User: The target is a DUF2795 domain-containing protein from Streptosporangium amethystogenes: MRQGRAFSGRHPYENIHRGLVTMADGKLINPALLQRHLRGVDYPKRRNDLIAHVRDECERVNGILRQLPDRDYHSPTEVSKAFGEVARRYLEEVSYPAQREHLVAEATTRGAHQVVVDSLLLIPDREYFGVDAVLVELIELE

The starting binder is a nanobody (VHH): DVQLQASGGGSVQAGGSLRLSCVASQNISGMYRVGWYRQVPGSQRERVALILFGLTDYAGSVEGRFTISRDNAKNSIYLQMNNLKPEDSAVYYCRAESDSDYWGQGTQVTVSS

Predicted starting complex, target first:
Amino acid sequence: MRQGRAFSGRHPYENIHRGLVTMADGKLINPALLQRHLRGVDYPKRRNDLIAHVRDECERVNGILRQLPDRDYHSPTEVSKAFGEVARRYLEEVSYPAQREHLVAEATTRGAHQVVVDSLLLIPDREYFGVDAVLVELIELE
Amino acid sequence: DVQLQASGGGSVQAGGSLRLSCVASQNISGMYRVGWYRQVPGSQRERVALILFGLTDYAGSVEGRFTISRDNAKNSIYLQMNNLKPEDSAVYYCRAESDSDYWGQGTQVTVSS
Repeated sequence: MRQGRAFSGRHPYENIHRGLVTMADGKLINPALLQRHLRGVDYPKRRNDLIAHVRDECERVNGILRQLPDRDYHSPTEVSKAFGEVARRYLEEVSYPAQREHLVAEATTRGAHQVVVDSLLLIPDREYFGVDAVLVELIELE
Repeated sequence: DVQLQASGGGSVQAGGSLRLSCVASQNISGMYRVGWYRQVPGSQRERVALILFGLTDYAGSVEGRFTISRDNAKNSIYLQMNNLKPEDSAVYYCRAESDSDYWGQGTQVTVSS
């Protein structure tokens, strides 16, 4: 993201229209990054064809795509849902309510790939009352 | 093209309840994201409640007081707001998204102490 400067400065007044949000610590991120990098894909596509479409434009997006099952995907929304399902495996047995810090620790302990851990570090730093809430925030990042 | 019509706002005393409705001009069963957002003048629009792929989430400030629901047969999205507080006063916008992103025109909620 920093390479791409998704926050373009050409449209500083439209943070929400560009999908940028302010994190609790004041940093701006692009919560719809996956959807934007998959714009223009002619579905269906296999996982590796999606990675080829993104090329080297965004390593975080490609890191997410590499975690997905190697199968046909029929829409960008199916891709986002699949990432949420990948993340769920590491978070189902967490005792809720849980702080973001505890979600990160649990995912790390269960051996989640760094891209999943990094995604958890980007969700709002608040108390979560169930796994569904965590997955919503993870999917919203994408 | 889908049009969303939000309604159900109004003035209420603190501790009261309101139910917002959002009626779509077309079938919404294919909308993977439906939600309610709110905005006070001079602030950015804040997400209040969301259903995303059947998963629900709420802003911390409304957790336990607000309930989002959808009724695909009625092409409608609802927000039940209980135990309202003055800080809940805002214009509330509904949203539905599939391949395109649709927003309602807003409905004003005013909570007086």

Where do they meet?

Advisor: The site is largely helical, with hydrophobic target residues Leu135, Val136 and Ile139 among acidic Asp132, Glu137 and Glu140. Thr77 and Lys81 also take part, as do loop residues Arg126 and Phe129. The nanobody, numbered sequentially along its chain, approaches mainly through CDR2, with contacts from CDR1 and the framework. All structures and binding effects here are computed, not measured.

User: What does Leu52→Phe do?

Advisor: The binder's Leu52, in CDR2, lies against the target's Val136, Ile139 and Glu140. The mutation is predicted to be damaging. No reliable binding arrangement emerges, perhaps because a rigid ring fits poorly where a branched chain sat.

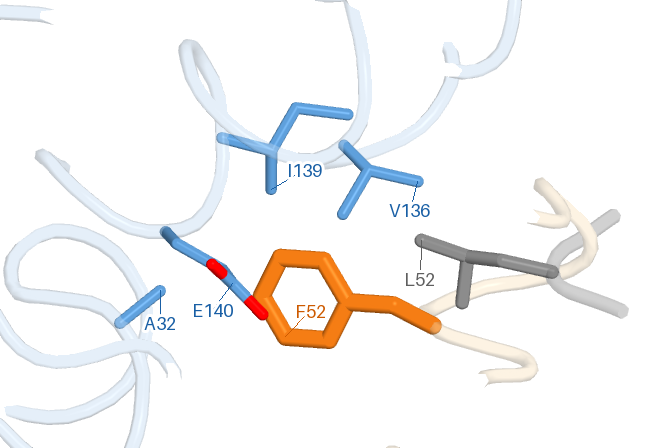
Leu52→Phe near Val136, Ile139 and Glu140, with the old side chain gray, the new one orange and target residues blue. Throughout, dashed lines are the polar contacts of just the one model drawn; the description keeps to bonds found in a majority of the models.

User: And Leu55→Ala?

Advisor: Leu55, also in CDR2, covers the target's Asp132, Leu135 and Val136. This candidate is predicted to bind more weakly than the parent. Its placement is uncertain, but a lone methyl group probably leaves much of that surface uncovered.

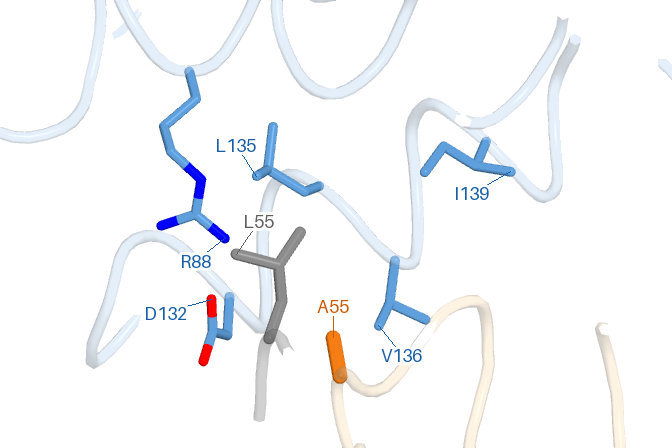
Leu55→Ala with the target's Asp132, Leu135 and Val136.

User: How about Leu52→His?

Advisor: This replaces the leucine resting on the target's Val136, Ile139 and Glu140. Weaker binding is predicted, with no dependable model of the complex. Since both histidine and phenylalanine fall short, the spot seems to suit an aliphatic shape better than a flat ring.

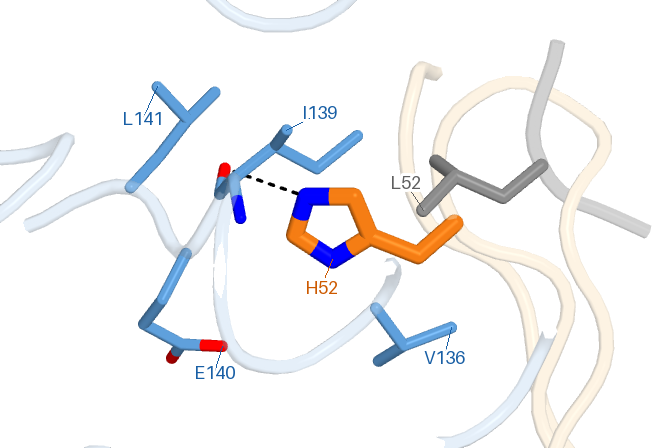
Leu52→His with the target's Val136, Ile139 and Glu140.

User: What happens with Leu50→Asn?

Advisor: Leu50 in CDR2 leans on the target's Val136. The change is predicted to be damaging. The complex is too uncertain to show new contacts, though valine's side chain would offer an amide no hydrogen-bond partner.

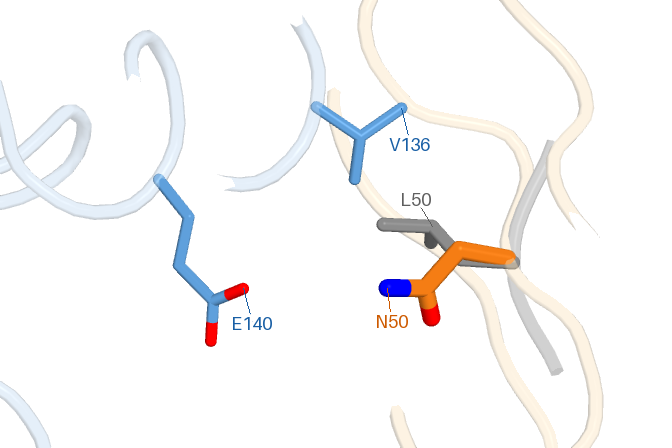
Leu50→Asn with the target's Val136 and Glu140.

User: And Leu50→Glu?

Advisor: The same contact with the target's Val136 is at stake, and the candidate is predicted to bind more weakly. It has no trustworthy placement either. Both replacements probably suffer from putting a polar group against hydrophobic surface, and glutamate may also be repelled by the target's Glu140.

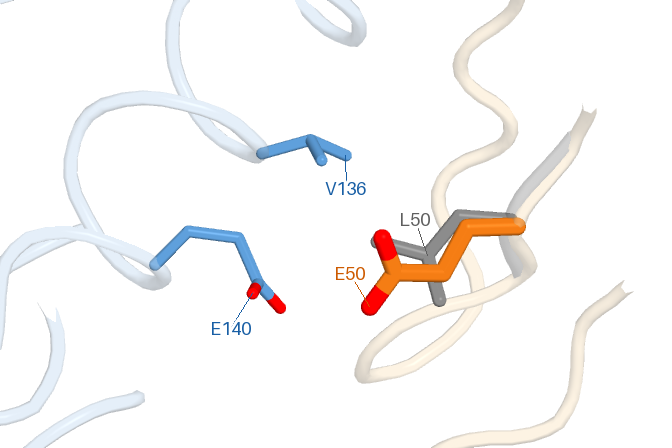
Leu50→Glu laid onto the parent's pose, with the target's Val136 and Glu140.

User: What about Leu55→Pro/Asp57→Thr/Tyr58→Asn?

Advisor: All three are in CDR2. Leu55 covers the target's Asp132, Leu135 and Val136, while Tyr58 only grazes Arg126. Asp57 forms a salt bridge with Arg126 and rests on Ala133 and Val136, close to the like-charged Glu137. The combination is predicted to be damaging, and its binding mode is unresolved. Lost hydrophobic contact, a lost charge pair or proline's backbone constraint could each contribute.

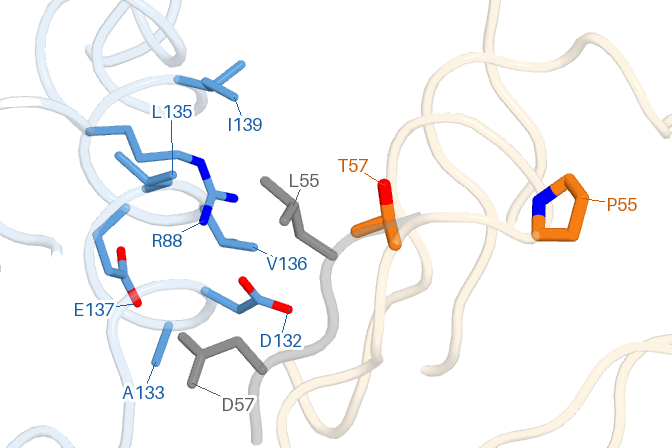
Leu55→Pro and Asp57→Thr laid onto the parent's pose, with the target's Asp132, Leu135, Val136 and Glu137.

User: What does Glu97→Tyr do?

Advisor: Glu97, in CDR3, has no consistent contact with the target. The mutation is predicted to be advantageous, so this candidate becomes the parent. The nanobody repositions and its Leu52 loses touch with the target's Glu140, while the tyrosine finds no stable partner. The contacts don't explain the gain, although removing a negative charge may help near an acidic surface.

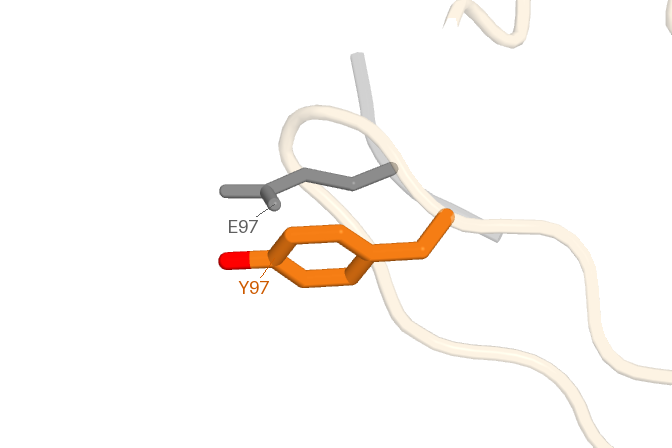
Glu97→Tyr, with no target residue close enough to draw.

User: And Asp57→Ser alone?

Advisor: The binder's Asp57 pairs with the target's Arg126 and touches Ala133 and Val136, with Glu137 nearby. This candidate is predicted to bind much more weakly. No reliable arrangement is found, which suggests that the salt bridge is worth more than any relief from repulsion by Glu137.

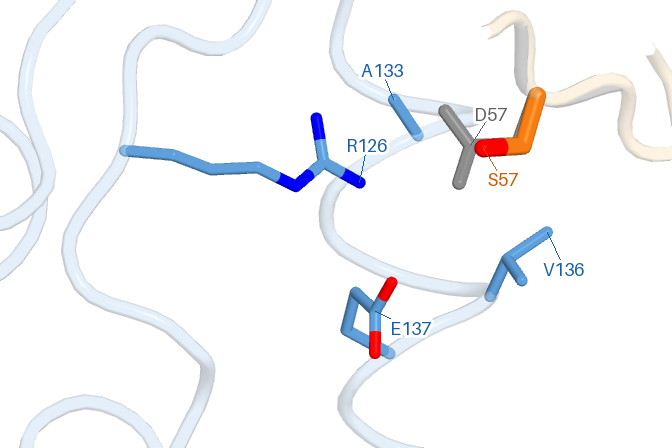
Asp57→Ser laid onto the parent's pose, with the target's Arg126, Ala133, Val136 and Glu137.

User: How does Met31→Asp fare?

Advisor: Met31, in CDR1, makes no lasting contact with the target. Much tighter binding is predicted, and the new parent carries Asp31 along with Tyr97. The aspartate merely brushes the target's Thr77, but the nanobody settles differently. Its Tyr97 now lies against the target's Glu140 and hydrogen-bonds to it, while its Arg47 gives up a salt bridge to that glutamate. The benefit may therefore be indirect, arising from the new seating.

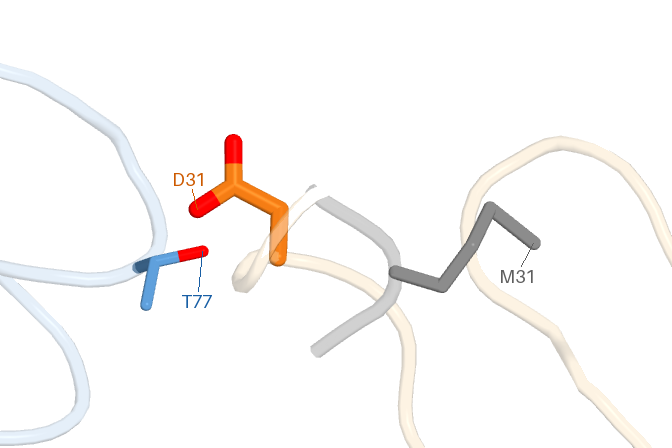
Met31→Asp near the target's Thr77, with the old binder laid onto the new pose.

User: What about Asp101→Tyr?

Advisor: Asp101, in CDR3, lightly touches the target's Gly26 and Leu28. The mutation is predicted to be severely damaging. The complex cannot be modelled with confidence, so the cause is unclear, but either the ring's bulk or the missing charge could matter.

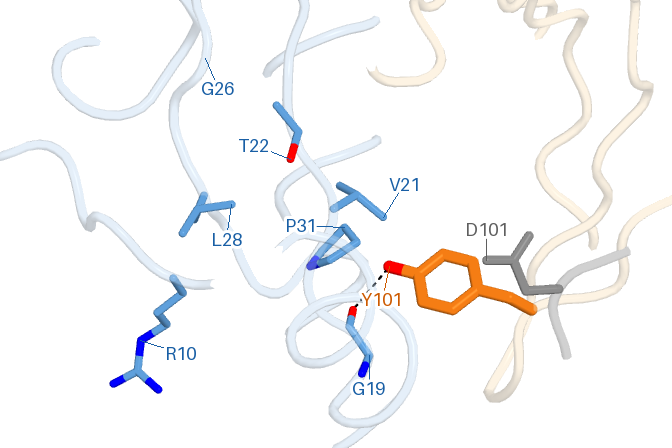
Asp101→Tyr with target residues including Arg10, Gly26 and Leu28.

User: And Thr56→Ile?

Advisor: Thr56, in CDR2, skims the target's Asp132, Ala133 and Val136. The change is predicted to be tolerated, with binding about the same, and the parent keeps threonine. Although the nanobody moves, isoleucine makes the same faint contacts, probably too peripheral for extra hydrophobicity to count.

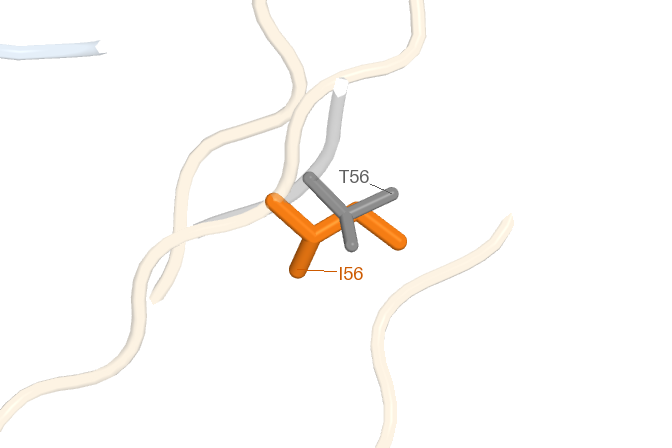
Thr56→Ile, with no target residue near enough to show.

User: What happens with Asp57→Ser/Ser100→Arg/Asp101→Glu?

Advisor: Asp57 holds the salt bridge to the target's Arg126 and touches Ala133 and Val136. In CDR3, Ser100 has no regular partner, and Asp101 grazes the target's Gly26 and Leu28. This candidate is predicted to bind far more weakly.

In the altered arrangement, Ser57 touches the target's Val136 and hydrogen-bonds to Glu137, but the bridge to Arg126 is gone. Arg100 finds no stable partner, and Glu101 brushes the target's Gly19. The binder's Arg33 gains a hydrogen bond to the Ile139 backbone and its Arg95 a salt bridge to Glu140, while its Leu55 leaves Leu135 and its Glu63 leaves Phe129. Asp57→Ser is a likely contributor, given its result alone, though the other mutations may share the blame.

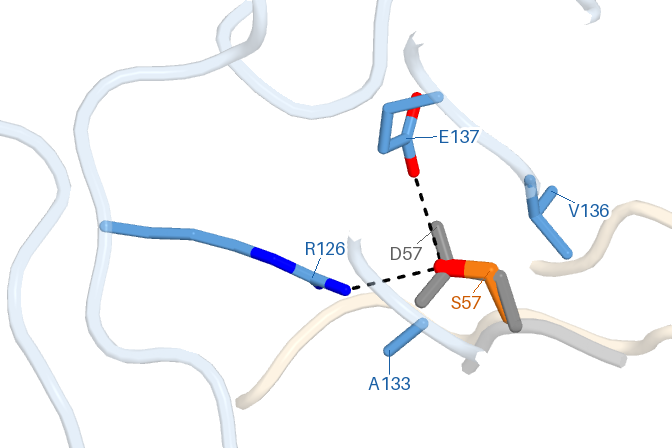
Asp57→Ser with the target's Arg126, Ala133, Val136 and Glu137.

User: How about Asp99→Met?

Advisor: Asp99, in CDR3, has glancing contact with the target's Leu28 and Gln35. The prediction is that this is strongly damaging. Methionine settles against the target's Pro31 as the nanobody shifts. That contact apparently cannot replace a carboxylate in a neighbourhood that includes the target's positively charged Arg39.

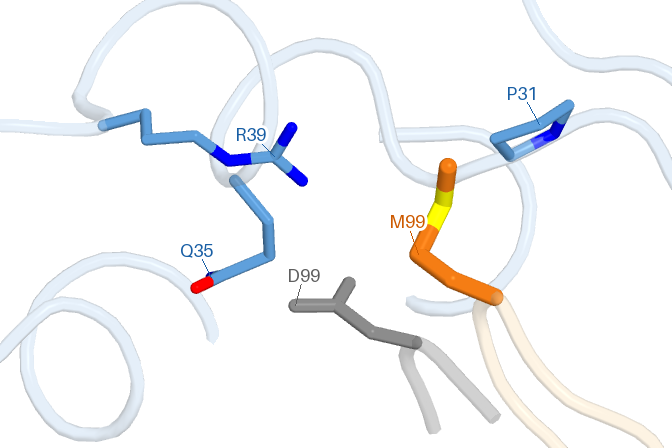
Asp99→Met with the target's Pro31, Gln35 and Arg39.

User: And Tyr58→Pro?

Advisor: In the present parent, CDR2's Tyr58 has no persistent target contact. The candidate is predicted to bind much more weakly. The binder moves, and proline just reaches the target's Arg126. Contacts say little here, but proline restricts the backbone and removes an amide hydrogen, which may distort the strand beside the binder's Asp57.

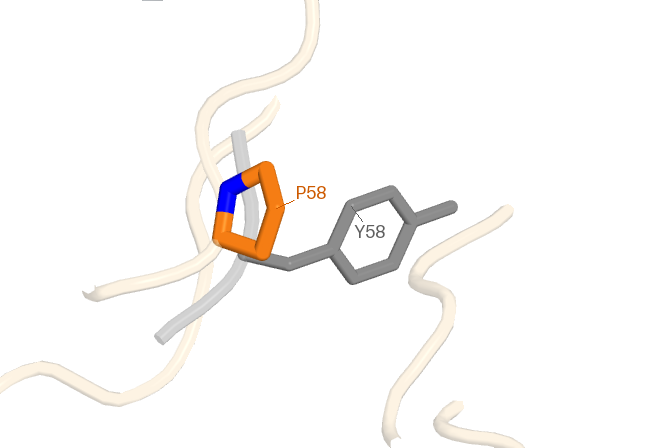
Tyr58→Pro, with no target residue within drawing range.

User: What does Asp31→Thr do?

Advisor: The binder's Asp31 only brushes the target's Thr77. Replacing it is predicted to be highly damaging and leaves the binding mode undetermined. With both methionine and threonine faring worse, aspartate's charge or its influence on CDR1's shape may be important. So slight a contact does not explain the effect.

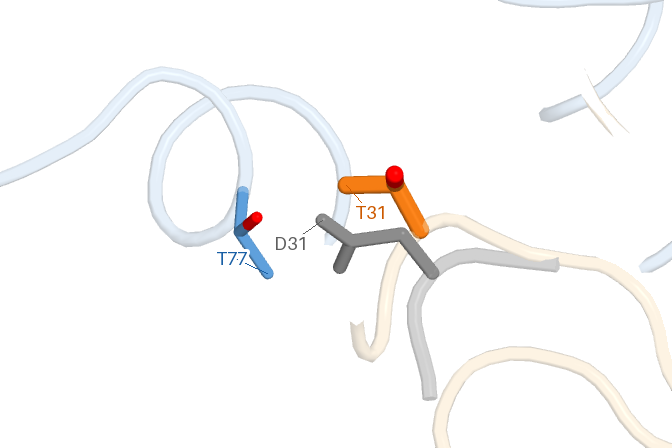
Asp31→Thr with the target's Thr77.

User: What about Ile28→Leu/Thr56→Ile/Asp101→Glu?

Advisor: Ile28, in CDR1, has no sustained target contact. Thr56 skims the target's Asp132, Ala133 and Val136, and Asp101 grazes Gly26 and Leu28. This candidate is predicted to bind much more tightly, and all three mutations carry forward.

The binder's Leu28 still lacks a partner, and Ile56 keeps the same light contacts. With the nanobody reseated, Glu101 lies against the target's Ile29, and the binder's Arg33 gains hydrogen bonds to Asn30 and Gln35. Glutamate's longer reach may help, but no single mutation can take the credit: Thr56→Ile alone makes little difference, and the other two are never tried alone.

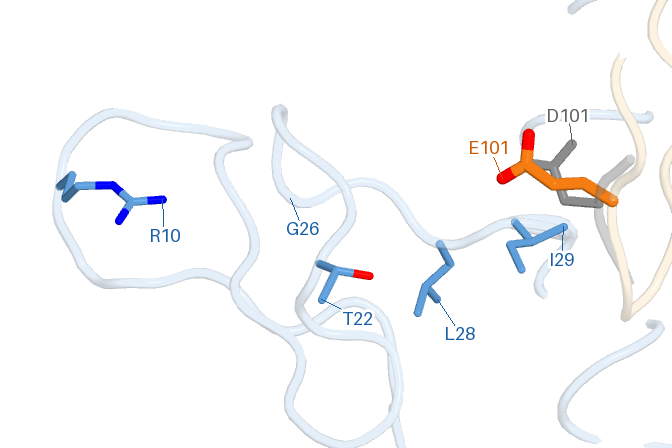
Asp101→Glu with target residues including Gly26, Leu28 and Ile29.

User: Which design comes out best overall?

Advisor: That one, carrying Ile28→Leu/Met31→Asp/Thr56→Ile/Glu97→Tyr/Asp101→Glu. It is predicted to bind far more tightly than the starting nanobody, with a confidently modelled interface. Its sequence is: DVQLQASGGGSVQAGGSLRLSCVASQNLSGDYRVGWYRQVPGSQRERVALILFGLIDYAGSVEGRFTISRDNAKNSIYLQMNNLKPEDSAVYYCRAYSDSEYWGQGTQVTVSS

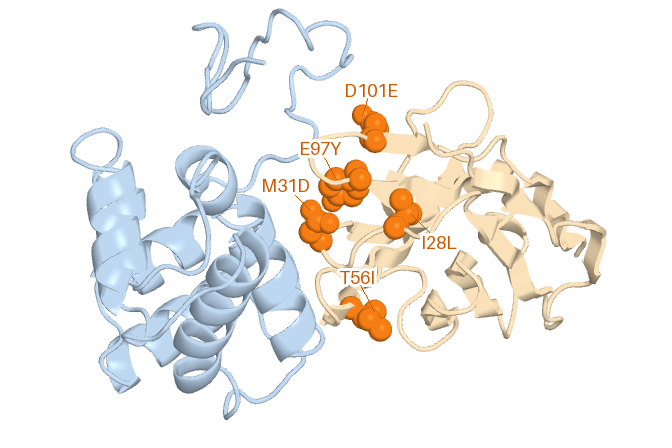
The final complex, with the target pale blue, the binder pale orange and side chains that differ from the start as orange spheres.

User: What does this target want from a binder?

Advisor: The predictions favor a hydrophobic CDR2 over the target's Leu135, Val136 and Ile139, with leucines at binder positions 52 and 55 and Phe53 reaching Thr77, Lys81 and Ile139. Leucine is also preferred at 50, although it is not among the final design's main contacts.

Around that core, they favor matched polar groups. The binder's Asp57 pairs with the target's Arg126, its Arg47 with Glu137 and its Arg33 with Glu140, while Arg33 also hydrogen-bonds to Asn30 and Gln35. In CDR3, Tyr97 meets the target's Ile29 and Glu140, Asp99 now engages Asn30 and Arg39, and Glu101 rests on Ile29. Aspartate is favored at binder position 31 despite little direct contact, while 56 accepts threonine or isoleucine.

On the binder, the predictions argue against rings at 52, polar side chains at 50, alanine at 55, proline at 58, and giving up the negative charge at 31, 57, 99 or 101.